The target is an HTH lysR-type domain-containing protein from Sphingomonas.

Target sequence: MDTERLRAFVALAEHGHFARAAHRLNITQPGLTKRIHALEAELGGALFDRQRQPAGVTPLGRLLLPQARRILSDIDALVDDARRAAAGEIGSLAIGFGL

Starting binder: PMRLSDLPATRELDGRYMRIRAPLPPGITAAQVREVIASAREEARRREATDFHARAVLPGSPEPIRVEEDLQ

Structure prediction before any mutation:
Amino acid sequence: MDTERLRAFVALAEHGHFARAAHRLNITQPGLTKRIHALEAELGGALFDRQRQPAGVTPLGRLLLPQARRILSDIDALVDDARRAAAGEIGSLAIGFGL
Amino acid sequence: PMRLSDLPATRELDGRYMRIRAPLPPGITAAQVREVIASAREEARRREATDFHARAVLPGSPEPIRVEEDLQ
């Protein structure tokens, strides 16, 4: 499992459509599909119900989505912390919530 | 009480996810930051958000303030 697969999961959950999520990530739609399938295989369960448009999030997907968002936020925070250490002491606030 | 609107915050709606970022001025207190976070949490609740996450690093403080909540 890697950050690219987690980003694919969150992007599709937030945008609901494969084409829109792929565009948001600057990757091809087959590339997005491959990342989603790889993640689902590793986790042993489907994260999306692909028989609908927009793609529905499964119970497993709903369970994991807040956790995936937090992991990605912490990665972004790592980058921000490094920049702050290099640039001096300016405080920062980051807030996120899923609608 | 200090509110999120009192800061020069930027907002990005990425699909169904709201992301807000703001610089924290020198001299801001932990209590003021918690007030700002509370006002943002109120907004998330009004918008029926499913989760809420806030992380703040105060000027001159090594320990971040974190608030995480499932809103379902």

Every structure and binding outcome here comes from prediction rather than measurement.

## Mutant 1: positions 47 and 59

Arg47Glu, in the binder's first helix, and Pro59Ala, in a loop, are together predicted to be harmless. Residue 47 trades the target's Leu99 for Phe97, and residue 59 trades Gly91 for Ile90. These may be even exchanges, and the starting binder remains the working design.

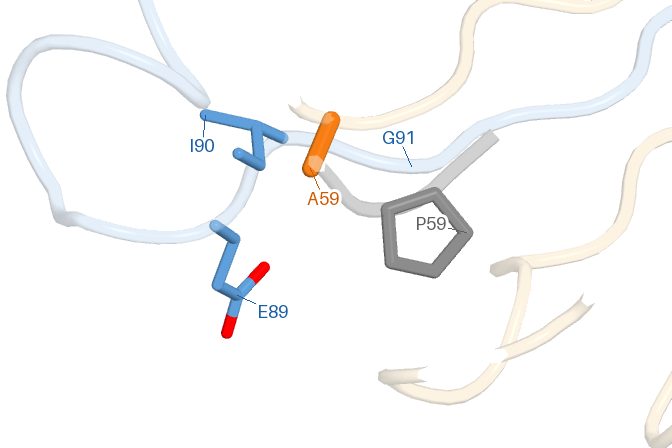
Pro59Ala beside target Glu89, Ile90 and Gly91, with the old side chain gray, the new one orange and the target blue. The close-ups each come from a single predicted structure, whose polar contacts are dashed; the text follows the consensus of the predictions, so the two can differ.

## Mutant 2: positions 53 and 55

His53Tyr and Arg55Lys, both in the third strand, are predicted to improve binding. His53 offered only backbone pairing with the target's Gly96. Tyrosine keeps that, lies against Arg70 and Ser73, and hydrogen bonds to Asp74. Lys55 gives up a salt bridge to target Asp81 but escapes the like charge of Arg84. Either change could be responsible, and both enter the working design.

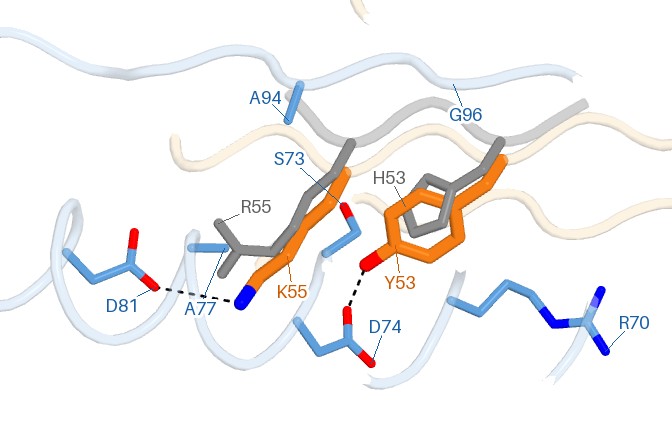
His53Tyr and Arg55Lys near target Arg70, Ser73, Asp74, Ala77 and Asp81.

## Mutant 3: positions 24, 59 and 68

The loop changes Leu24Tyr and Pro59His, with Glu68Asp in the fourth strand, are expected to hurt. No reliable complex emerges. Leu24 had rested on target residues Gly91 to Leu93, where tyrosine may be too bulky, and a shorter acid may stretch Glu68's salt bridge to Arg70. The changes are dropped.

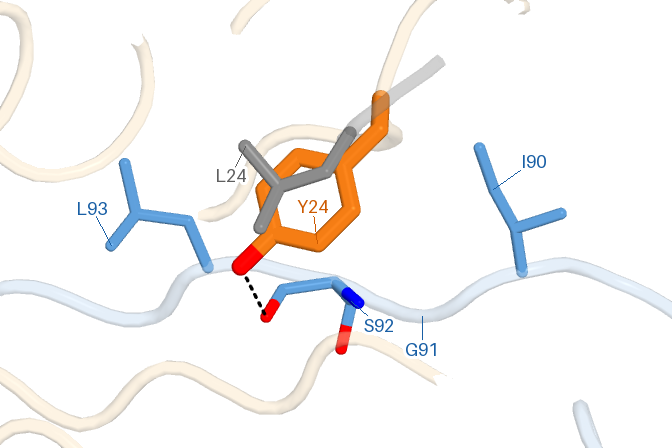
Leu24Tyr beside target Ile90, Gly91, Ser92 and Leu93.

## Mutant 4: positions 37, 44 and 53

Combining Ile37Leu and Ala44Pro in the first helix with Tyr53Asn in the third strand is predicted to be very damaging, and the binder's placement becomes uncertain. Ile37 and Ala44 had covered the target's Leu93 and Phe97. Proline tends to break helices and asparagine lacks tyrosine's broad ring, so there are several suspects.

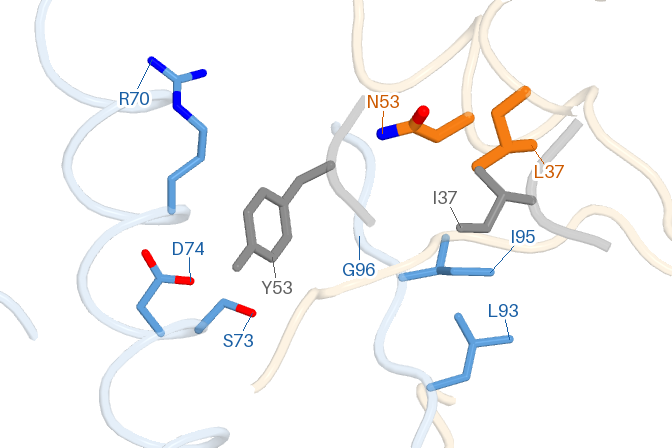
Tyr53Asn and Ile37Leu, laid onto the earlier design's pose, near target Arg70, Asp74 and Leu93.

## Mutant 5: position 48

Glu48Gly, in a loop, is predicted to be tolerated. The glutamate had no lasting target contact, and glycine only grazes target Leu99, so there was probably little to lose. The working design keeps Glu48.

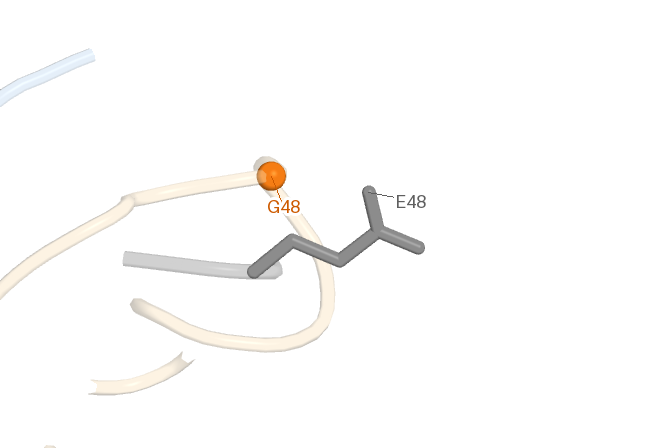
Glu48Gly, with no target residue close enough to draw.

## Mutant 6: positions 55 and 58

The third-strand pair Lys55Gln and Leu58Asn is expected to make no real difference. Gln55 loses touch with the target's Ala77 but keeps the backbone pairing with Ala94, which may matter more. Residue 58 skims Arg84 and Gly91 either way. Neither change is kept.

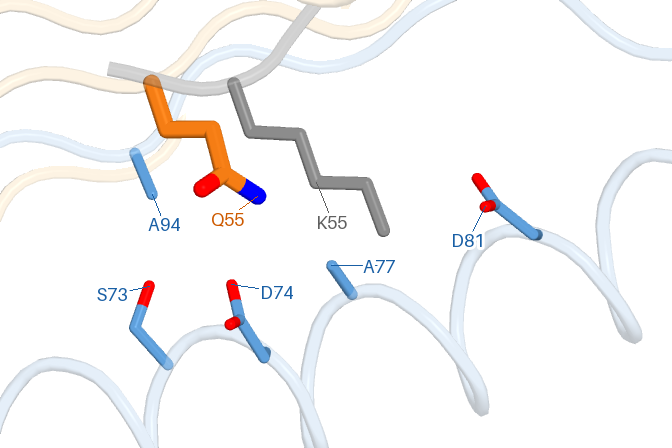
Lys55Gln near target Asp74, Ala77, Asp81 and Ala94.

## Mutant 7: positions 14, 19 and 49

Asp14Ile in the first strand, Arg19Gln in the second and Ala49Ile in a loop are predicted to impair binding, leaving no trustworthy pose. Isoleucine cannot reproduce Asp14's hydrogen bond to target His15 or its salt bridge to Arg24. It might also crowd Phe97, where Ala49 sat. Arg19 had only brushed Ile95. All three are discarded.

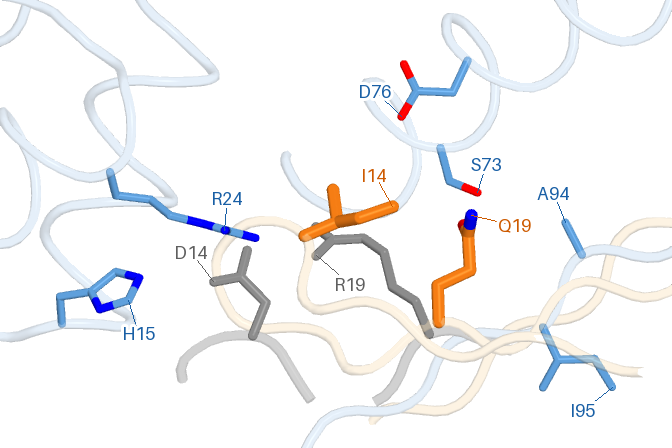
Asp14Ile and Arg19Gln, laid onto the earlier design's pose, near target His15, Arg24 and Ile95.

## Mutant 8: position 23

Pro23Ala, at the end of the second strand, is predicted to be harmless. Both side chains make only glancing contact with the target's Ile90 and Gly91, and the proline stays.

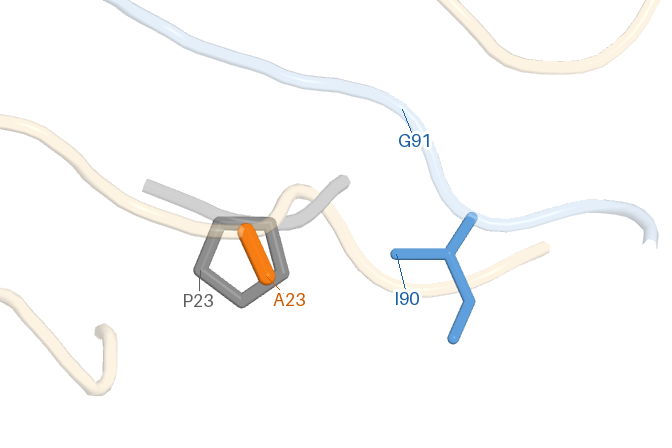
Pro23Ala beside target Ile90 and Gly91.

## Mutant 9: positions 12, 18 and 59

Glu12Arg and Met18Leu, in the first and second strands, plus the loop change Pro59Phe, are predicted to be advantageous. Proline touched only the target's Glu89 and Gly91. Phenylalanine also spreads over Asp81, Arg84, Ala85 and Ile90, and pairs its backbone with Ile90. Leu18 holds target Phe97 as methionine did, while Arg12 replaces a salt bridge to Arg24 with a like-charge encounter.

The ring's wider footprint is the likeliest explanation, though it is not tested alone. All three changes join the working design, where the binder's Lys55 now forms a salt bridge with target Asp74.

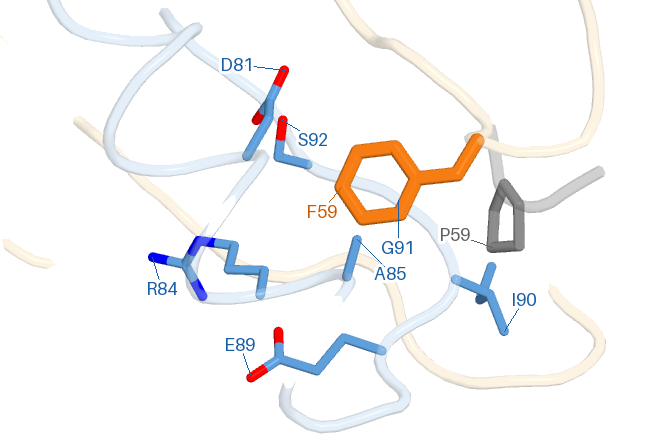
Pro59Phe, with the old binder laid onto the new pose, among target Asp81, Arg84, Ala85, Glu89 and Ile90.

## Mutant 10: position 44

On its own, the helix change Ala44Glu is predicted to be harmful. Residue 44 still meets the target's Phe97, but the binder's Glu43 loses that ring and Arg47 loses Leu99. A long, charged side chain probably suits this greasy patch poorly, so alanine is retained.

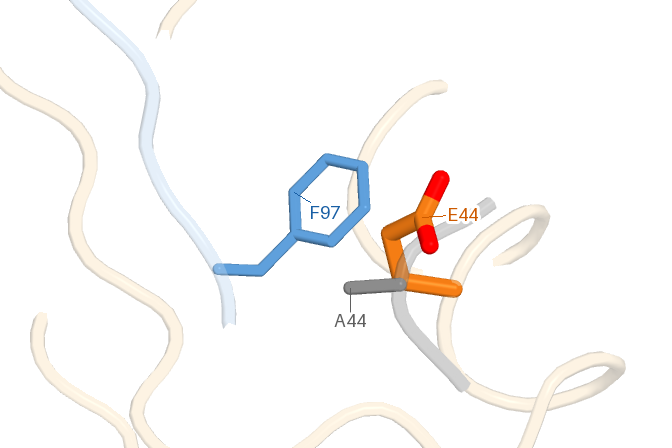
Ala44Glu against target Phe97.

## Mutant 11: position 43

Glu43Tyr, in the same helix, is expected to help. Old and new residues both lie against target Phe97, and the binder loses contacts from Asp14 to His15 and from Ile20 to Ile95. The contacts alone do not explain the gain, although an aromatic ring is plausibly a better partner for phenylalanine than an acid is. Tyr43 goes into the working design.

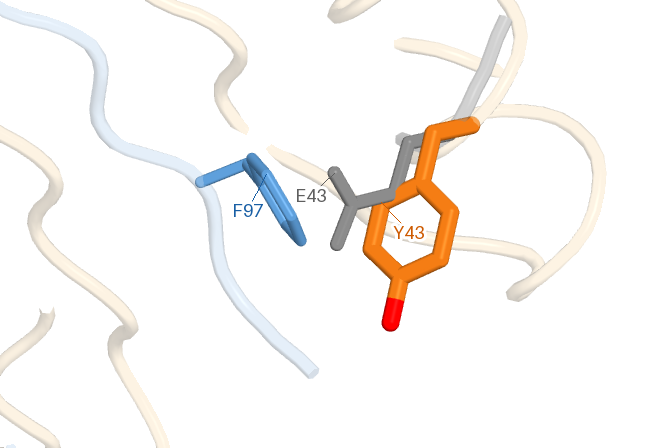
Glu43Tyr against target Phe97.

## Mutant 12: positions 16 and 52

Arg16Leu in a loop and Phe52Leu in the third strand are predicted to impair binding severely. Residue 16 keeps its backbone pairing with target Leu99 but loses that with Glu14, and the binder's Tyr17 and Arg19 also let go of Glu14. The smaller Leu52 reaches Phe97 but no longer Ile95. Either loss could matter, and both changes are rejected.

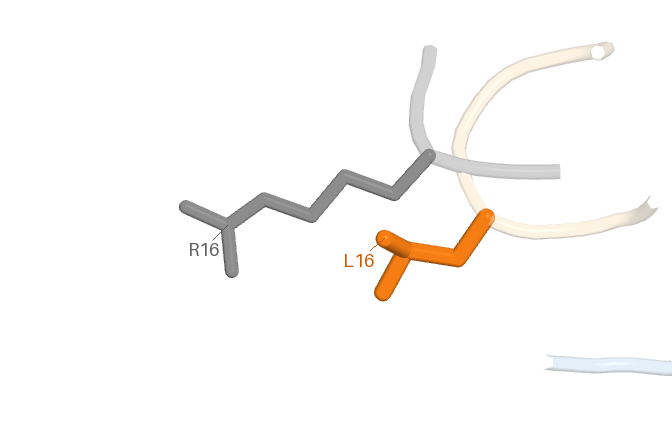
Arg16Leu, with no target residue near enough to show.

## Mutant 13: positions 4, 18 and 21

Leu4Gln in a loop, with Leu18Ala and Arg21Phe in the second strand, is expected to hurt badly. No dependable pose remains. The leucines had covered the target's Ile95 and Phe97, and Arg21 had a salt bridge to Asp80. The mutant thus trades away both hydrophobic cover and a charge pair, in unknown shares of blame.

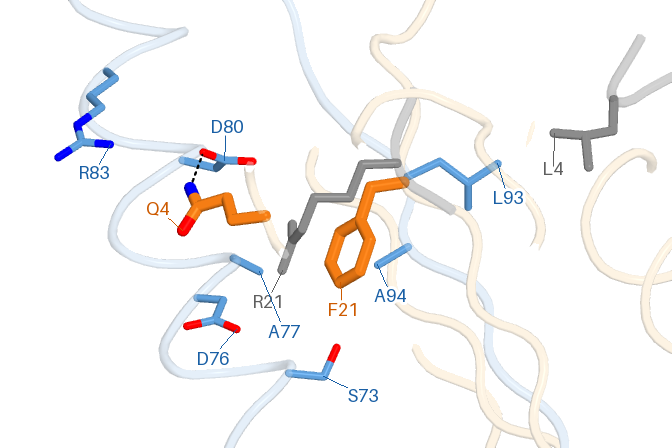
Arg21Phe and Leu4Gln near target Ala77, Asp80, Leu93 and Ala94.

## Mutant 14: position 23

Pro23Ala, tried again in the present working design, is predicted to be helpful. Alanine skims the target's Arg84 and Glu89 as proline did, but no longer Gly91, and the binder's Leu24 loses its backbone pairing with Gly91. These contacts do not account for the gain. The change was neutral earlier, so its value seems to depend on the surrounding sequence. It is carried forward.

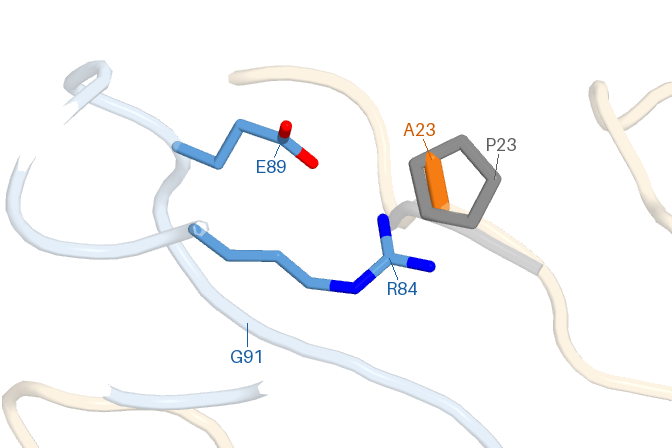
Pro23Ala near target Arg84, Glu89 and Gly91.

## Mutant 15: positions 19 and 51

Arg19Val and Asp51Pro, in the second and third strands, are predicted to be highly damaging. Salt bridges from Arg19 to target Glu14 and from Asp51 to Arg69 both disappear, as does Asp51's hydrogen bond to Gly98. Valine hardly reaches Ile95 and Gly96, and proline rests on Phe97. The new nonpolar contacts apparently cannot repay the polar losses.

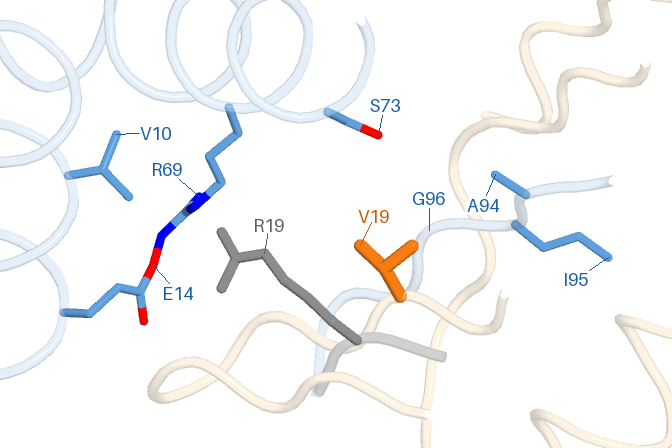
Arg19Val near target Glu14, Arg69, Ile95 and Gly96.

## Mutant 16: positions 16, 21 and 24

The loop changes Arg16Lys and Leu24Ile, with Arg21Ile in the second strand, are predicted to be very harmful, and the binder finds no convincing placement. Ile21 cannot form the salt bridge to target Asp80. The other swaps look mild, but could disturb Arg16's hold on Glu14 and Leu99, or Leu24's fit along Gly91 to Leu93.

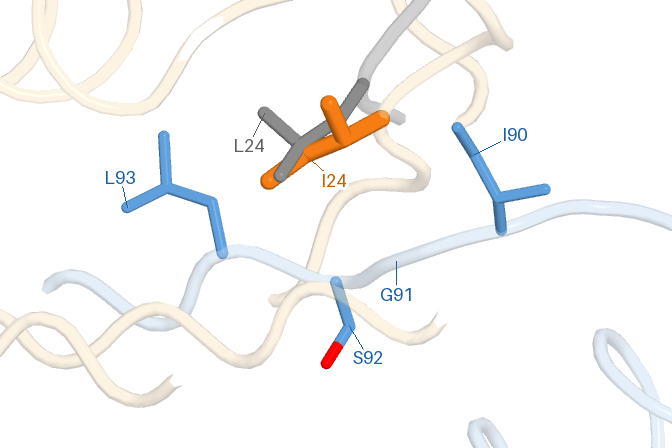
Leu24Ile beside target Ile90, Gly91, Ser92 and Leu93.

## Mutant 17: position 58

Leu58Ala, in the third strand, is expected to hurt greatly, leaving the complex uncertain. Leucine only grazed the target's Ile90 and Gly91, so contacts offer no explanation. Asparagine was tolerated here in an earlier design. Perhaps a larger side chain supports the binder's fold, or matters only with Phe59 next door.

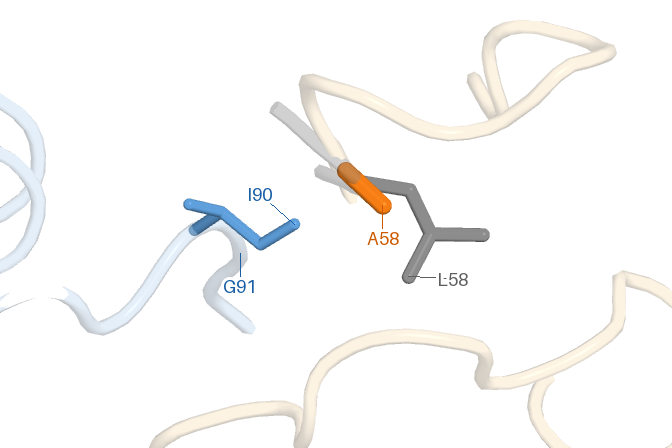
Leu58Ala beside target Ile90 and Gly91.

## Mutant 18: positions 18 and 68

Leu18Pro in the second strand and Glu68Asn in the fourth are predicted to impair binding sharply. Pro18 still meets target Phe97 and adds Leu99, but proline lacks a backbone NH and may distort the strand. The neighboring Tyr17 loses its hydrogen bond to Gly96. Asn68 still touches Arg70 but, being neutral, forms no salt bridge. Neither is adopted.

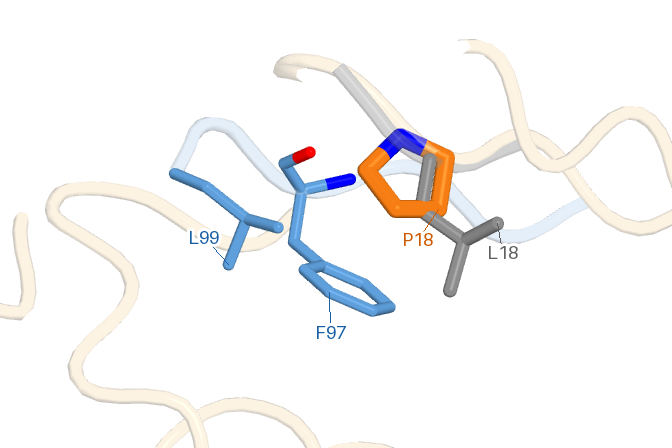
Leu18Pro near target Phe97 and Leu99.

## Mutant 19: positions 13 and 51

Leu13Val in the first strand and Asp51Ser in the third are predicted to be harmful. Valine gives up a faint contact with target Leu99. Serine keeps the hydrogen bond to Gly98 but loses the salt bridge to Arg69. Proline lost it too, which suggests that the charge matters. The working design stands.

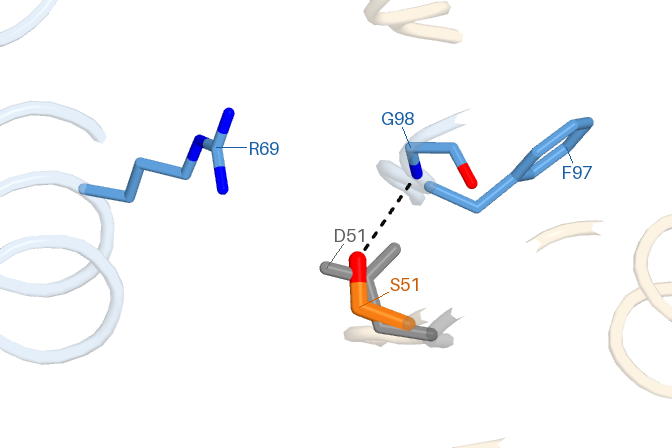
Asp51Ser near target Arg69, Phe97 and Gly98.

## What the predictions favor

The best design carries Glu12Arg, Met18Leu, Pro23Ala, Glu43Tyr, His53Tyr, Arg55Lys and Pro59Phe. It has a confidently modelled interface and is predicted to bind far better than the start.

Final binder: PMRLSDLPATRRLDGRYLRIRAALPPGITAAQVREVIASAREYARRREATDFYAKAVLFGSPEPIRVEEDLQ

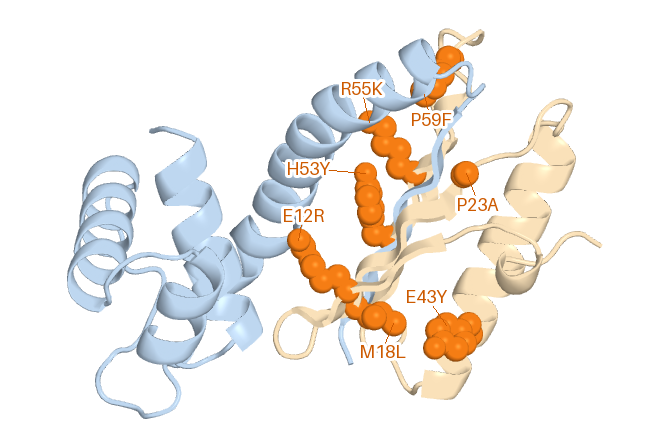
The final complex, with the target pale blue, the binder pale orange and the changed side chains as orange spheres.

The predictions favor a binder whose second and third strands pair with both edges of the target's strand, around Ser92 to Gly98. The target's Leu93, Ile95 and Phe97 want nonpolar cover, supplied by binder Leu18, Leu24, Ile37, Phe52 and a small Ala44. Aromatics appear in each gain but one: Tyr53 against target Arg70, Phe59 across Asp81 to Gly91, and Tyr43 against Phe97. Only the last is tested alone.

Around this core, the predictions favor keeping the binder's Asp14, Arg19, Arg21, Asp51 and Glu68 opposite the target's Arg24, Glu14, Asp80, Arg69 and Arg70, respectively, though this evidence comes from combined changes. They disfavor an acid at position 44, alanine at 58, and mutants that put proline within the helix or the paired strands.